# Shaping a minibinder against a Mycoplasmatota thioredoxin family protein

The target, a thioredoxin family protein from Mycoplasmatota (possibly one domain of it): MFKELMWNEAENKIASTKDIVFFVEFTTKWCNDCKVMKPIVDSLAEQYSEDANIQFIKIDAEDSELFRNYTNKLQILKVPTHMIFLNNEIINKGYEYWPKEILNSWIEKALSLIEKEKIDY

The starting minibinder, 69 residues long: NKEEAIKTSKKLIRIIKILQEMLKKNIEKIRKDPNSEEAELAIISFRRHTRNLIKVQIRLITELIKLLQ

The site is rich in acidic side chains. One stretch of the target runs from helical E46, Q47 and Y48 into a loop carrying E50, D51 and N53. Another, also helical, presents E108, L111, S112, E115 and K116. Binder helix 1 starts out against the first stretch, while helix 2 spans both.

Every structure and binding effect here is computed, not measured. Each round modifies the current lead, the best design up to that point.

## Where the two helices meet the target

Round 1 tries K11R and M22L. Binder K11 forms a salt bridge with target E50 and rests against E46, while binder M22 touches target Q47. It would seem that the pair leaves predicted affinity far lower. The model cannot place the variant reliably, so no contacts explain the cost of these conservative substitutions. The starting design stays.

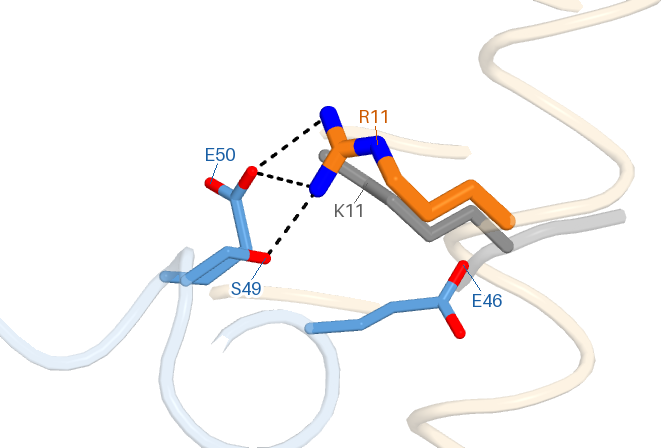
K11R beside target E46, S49 and E50, with the old side chain gray, the new one orange and target residues blue. Each close-up shows one of several predicted models, with close polar atoms joined by dashes; the text follows the consensus of the predictions, so the two can differ.

Round 2 tries L41F and S45M. Binder L41 grazes target S112 and K116, and binder S45 hydrogen-bonds to S112. Looking at this pair, the predicted binding verdict is favorable, and it becomes the current lead. Both new side chains lie against target E108 and S112, probably covering that helix more fully. Binder M22 now reaches E108 too, while binder R48 trades its E108 salt bridge for one with target D51 and a hydrogen bond to N53.

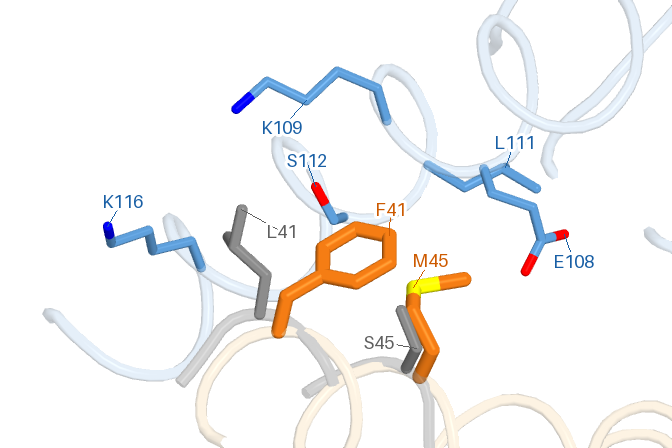
L41F and S45M beside target E108, K109, L111, S112 and K116.

Round 3 tries R47E and R51K. Binder R47 brushes target I119, and binder R51 pairs with target E115, near the like-charged K118. If I had to sum up the prediction, it'd be much worse. No dependable binding mode emerges. An added acid may be unwelcome at this acidic site, or lysine may not reproduce arginine's reach.

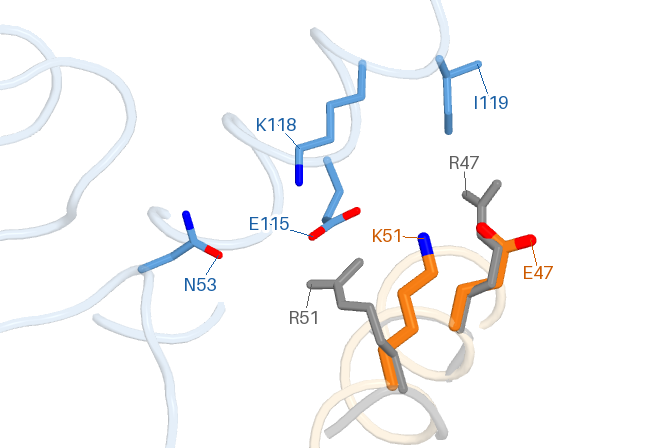
R47E and R51K laid onto the earlier pose, beside target N53, E115, K118 and I119.

Round 4 tries F41L and R51L, replacing the ring against target E108 and S112 and the arginine paired with target E115. Our model suggests that this severely hinders recognition, leaving the binder's placement uncertain. The starting design docks with L41, so the lost charge at binder position 51 is the likelier cause.

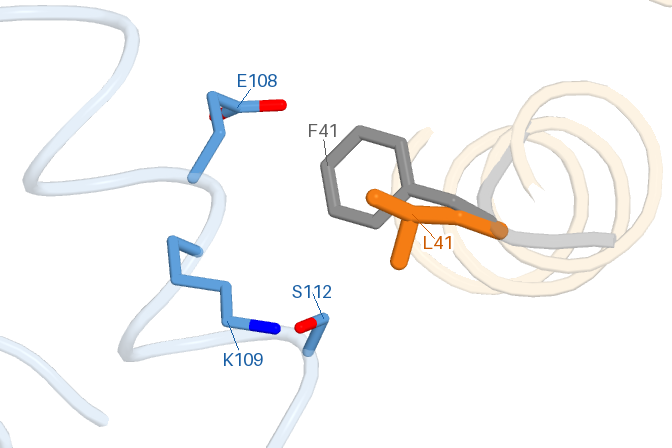
F41L laid onto the earlier pose, beside target E108, K109 and S112.

## Helix 1 and the target's E46 to E50 stretch

Round 5 tries R14H and I15Y. Binder R14 makes a salt bridge with target E46, and binder I15 skims target E46, Q47, S49 and E50. Predicted affinity would seem to end up lower. The histidine hydrogen-bonds to E46 and the tyrosine meets E50, but despite gains elsewhere, binder K11 and L12 lose their contacts with these glutamates. The bulky ring may be displacing its neighbors.

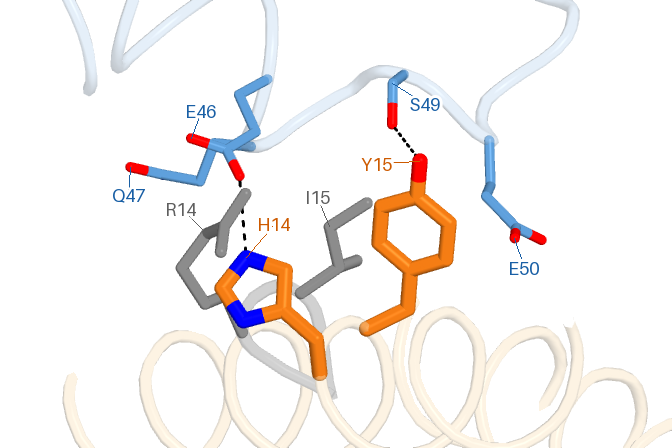
R14H and I15Y beside target E46, Q47, S49 and E50.

Round 6 tries R14K and M22K, where the arginine pairs with target E46 and the methionine touches target E108. The computed binding verdict is about neutral, and neither substitution is kept. Binder K14 has no steady partner, while binder K22 gains a salt bridge to target E108 and a hydrogen bond to Y48. Gain and loss may cancel.

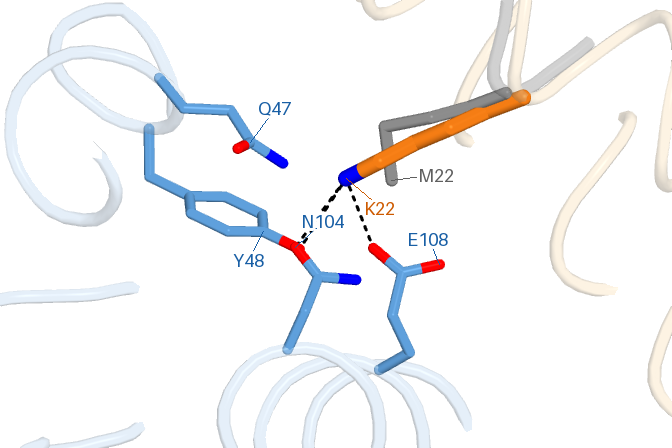
M22K beside target Q47, Y48, N104 and E108.

Round 7 tries K11S and L12H. Binder K11 touches target E46 and pairs with E50, which binder L12 also leans against. Summed up briefly, the prediction is far worse. Neither replacement holds a steady contact, and the binder shifts, suggesting that the original pair helps anchor helix 1 at the target loop.

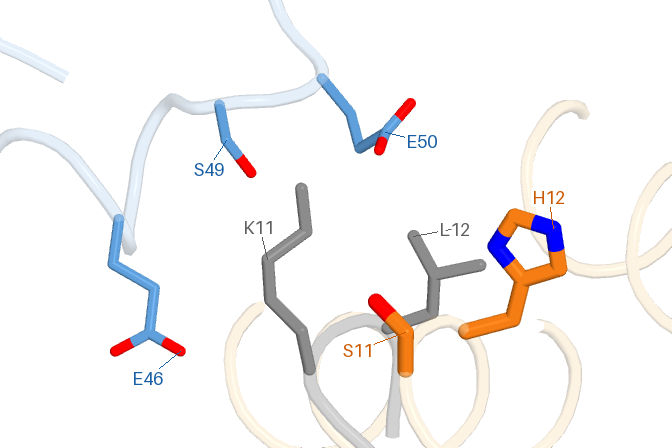
K11S and L12H beside target E46, S49 and E50.

## Between the target's loop and its E108 helix

Round 8 tries F41Q and R48H. Binder F41 covers target E108 and S112. Binder R48 forms salt bridges with target D51 and E115, hydrogen-bonds to N53 and lies along L111. Our model suggests that the pair greatly hinders recognition, and it finds no convincing placement. Histidine, shorter and mostly uncharged, probably cannot link loop and helix as arginine does, though losing the phenyl ring may also matter.

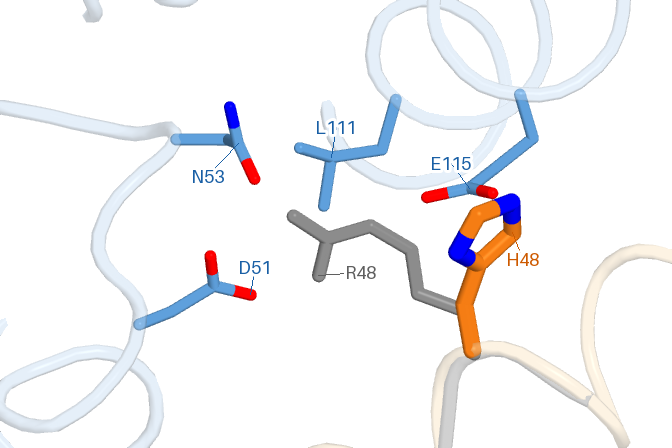
R48H laid onto the earlier pose, beside target D51, N53, L111 and E115.

Round 9 tries M45Q and R48H, changing the same arginine along with the methionine against target E108 and S112. It would seem that this leaves predicted affinity far lower, again with no reliable docking. R48H is the shared suspect in these two rounds, although neither isolates it.

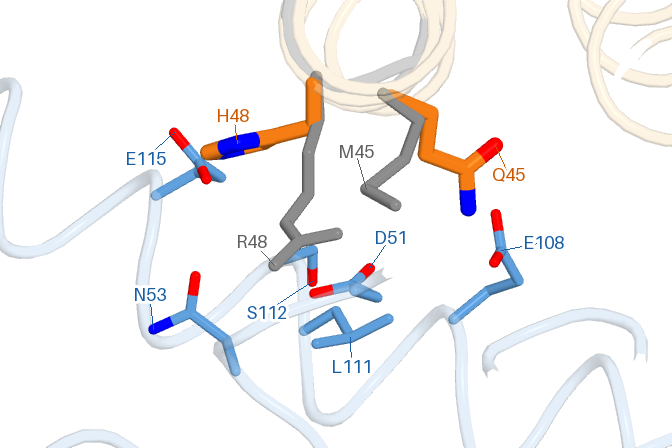
M45Q and R48H laid onto the earlier pose, beside target D51, N53, E108, L111, S112 and E115.

Round 10 tries R14K and M45S. Binder R14 pairs with target E46, and binder M45 rests on target E108 and S112. Looking at these substitutions, the modelled verdict is unfavorable. The lysine keeps the salt bridge this time, and the serine hydrogen-bonds to S112. However, binder M22 leaves E108, and binder R48 loses its hydrogen bond to target N53 and salt bridge to E115. Methionine's bulk at position 45 may help seat the surrounding interface.

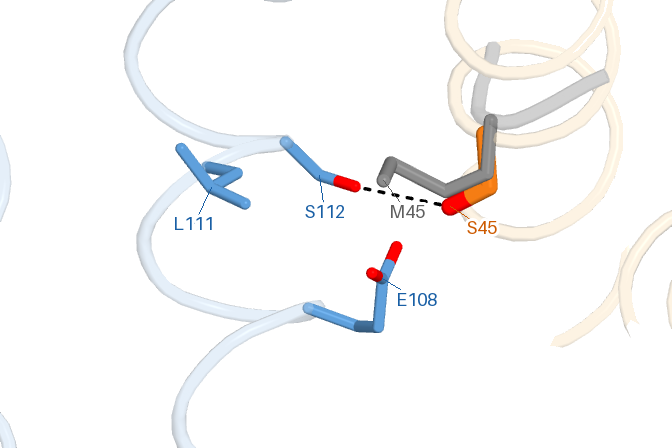
M45S beside target E108, L111 and S112.

Round 11 tries M22R and N52Q. Binder M22 touches target E108, and binder N52 hydrogen-bonds to target D51. In a word, the prediction is better, and both substitutions enter the current lead. Binder R22 lies against target Y48 and hydrogen-bonds to Q47, Y48 and N104, while binder Q52 only brushes target E50 and D51. Arginine's long reach and hydrogen-bond donors plausibly suit this polar patch, though the glutamine may contribute.

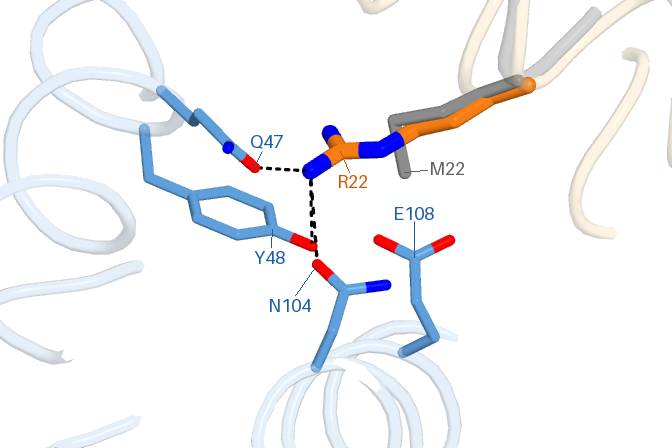
M22R beside target Q47, Y48, N104 and E108.

Round 12 tries R48G and R51P. Both binder arginines pair with target E115, and R48 also reaches target D51, N53 and L111. Our model suggests that recognition suffers badly, with no trustworthy complex. Besides removing the charges, glycine and proline probably destabilize helix 2.

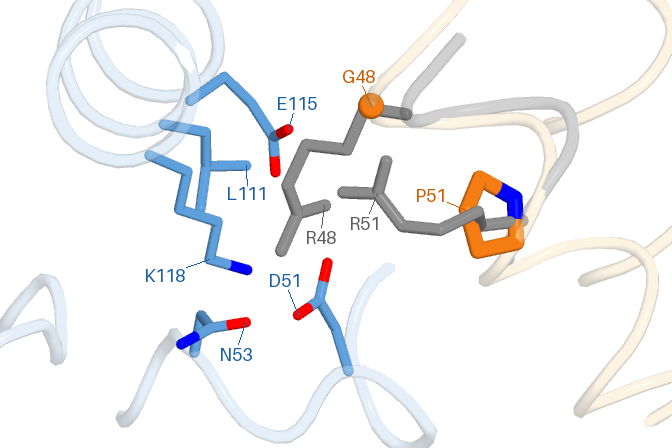
R48G and R51P laid onto the earlier pose, beside target D51, N53, L111, E115 and K118.

## Along helix 2 and the rim of the site

Round 13 tries R22E and I44R. Binder R22 hydrogen-bonds to target Q47, Y48 and N104, and binder I44 nestles against target S112, E115 and K116. Expected affinity would seem to fall sharply, and the binder's position is unresolved. Charge repulsion is plausible on both sides, with glutamate near target E108 and arginine near target K116.

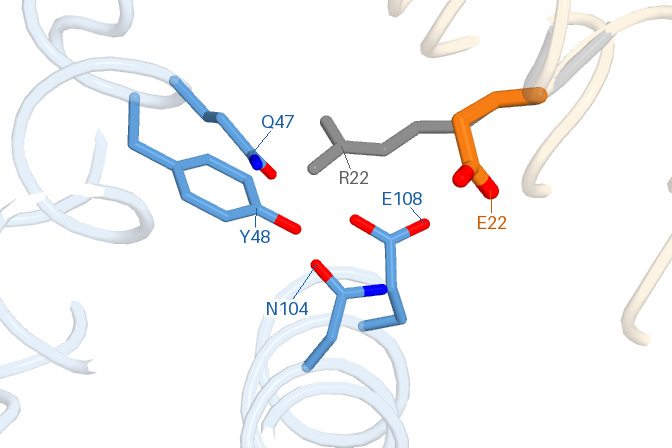
R22E laid onto the earlier pose, beside target Q47, Y48, N104 and E108.

Round 14 tries L12Y and I44W, enlarging the leucine against target E50 and the isoleucine against target S112, E115 and K116. The predicted binding verdict is strongly unfavorable. The tyrosine still touches E50, but the binder shifts and the tryptophan meets target E108, S112 and I119. Binder K11, F41 and R48 all lose some packing, which suggests that the larger rings do not fit the earlier arrangement.

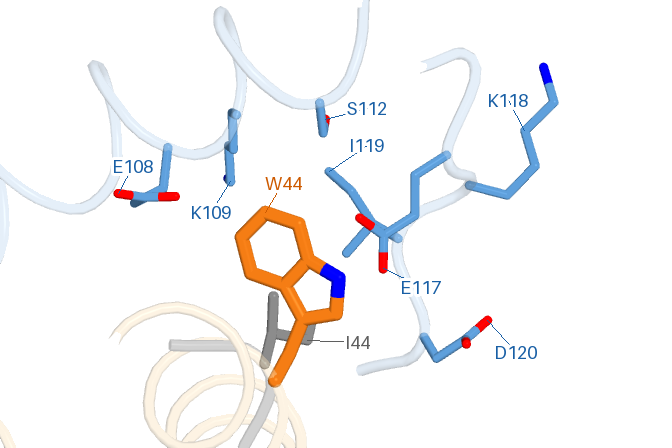
I44W with the old binder laid onto the new pose, beside target residues including E108, S112 and I119.

Round 15 tries H49N and R59K. Binder H49 hydrogen-bonds to target E108, and binder R59 pairs with target E50. If I had to sum up the prediction in a word, it'd be better, making this the current lead. Binder K59 keeps the salt bridge and also settles against E50, while binder N49 has no steady contact. Binder R48 lets go of target N53, and binder V56 of E50. A snugger lysine may help, but the contacts do not fully explain the gain.

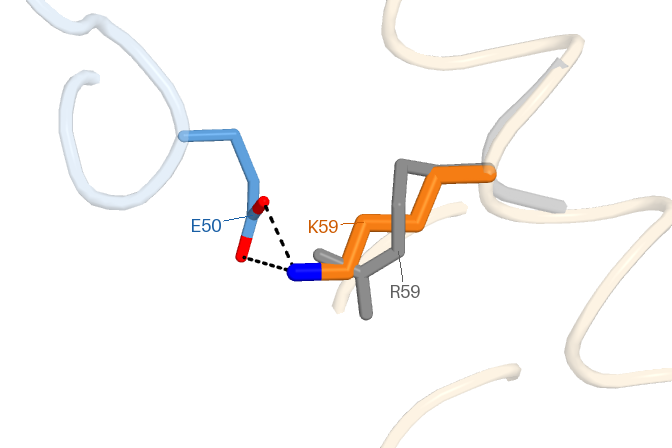
R59K beside target E50.

Round 16 tries R51H and K55F. Binder R51 pairs with target E115, whereas binder K55 has no lasting target contact. Our model suggests that the pair strongly hinders recognition, and it cannot settle on a placement. Every variant replacing R51 behaves this way, pointing to its salt bridge, although each carries a second substitution.

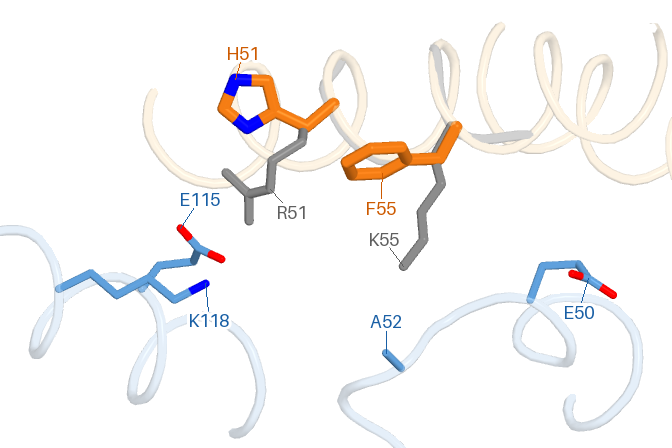
R51H and K55F laid onto the earlier pose, beside target E50, A52, E115 and K118.

Round 17 tries R14M and I44W. Binder R14 pairs with target E46, and binder I44 touches target S112, E115 and K116. It would seem that these leave predicted affinity much lower. The methionine touches E46 without pairing charges, and the tryptophan meets target E115, K116 and I119. Binder R48 regains target N53 but loses its E115 salt bridge, and binder F41 leaves target E108. As in round 14, tryptophan may be too bulky here.

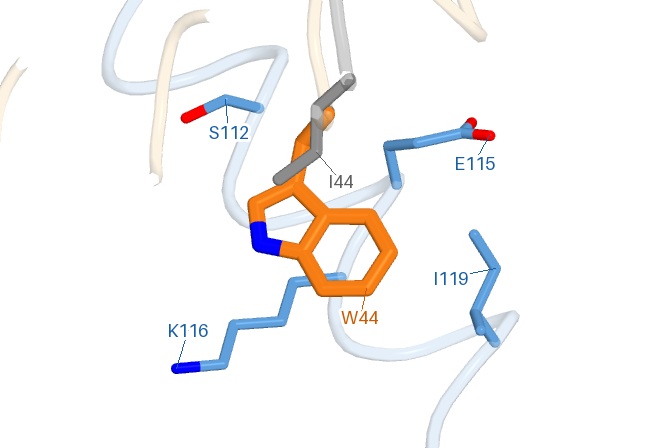
I44W beside target S112, E115, K116 and I119.

## The whole interface

The best design comes from round 15. It carries M22R, L41F, S45M, H49N, N52Q and R59K, and is predicted to bind far better than the start, with a confidently modelled interface.

Its sequence: NKEEAIKTSKKLIRIIKILQERLKKNIEKIRKDPNSEEAEFAIIMFRRNTRQLIKVQIKLITELIKLLQ

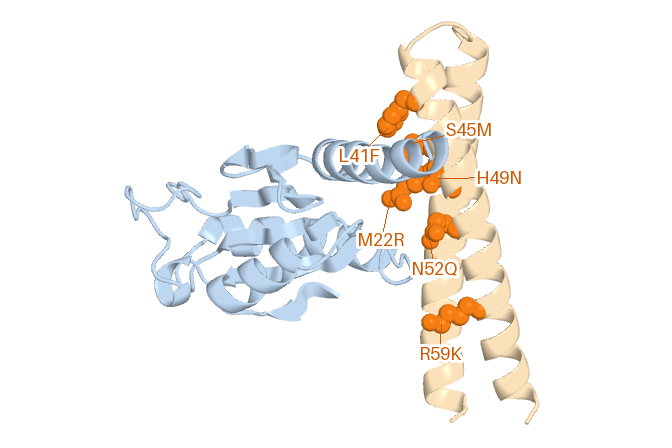
The final complex, with the target pale blue, the binder pale orange and side chains that differ from the start as orange spheres.

The predictions favor long, positive side chains facing the target's acids. On binder helix 2, that means R48 spanning target D51 and E115, R51 at E115, and K59 at target E50. On helix 1, it means K11 at E50 and R14 at target E46, with R22 donating hydrogen bonds to target Q47, Y48 and N104.

They also favor nonpolar side chains sized to their spot: binder F41 and M45 over target E108 and S112, the compact binder I44 against target S112, E115 and K116, and binder L12, I15 and I18 along target E50 and Q47.

Because substitutions come in pairs, individual roles remain inferences. With that caution, the predictions argue against replacing binder R48 or R51, putting large rings at binder positions 12, 15 or 44, adding acids near this acidic surface, or placing helix breakers in helix 2.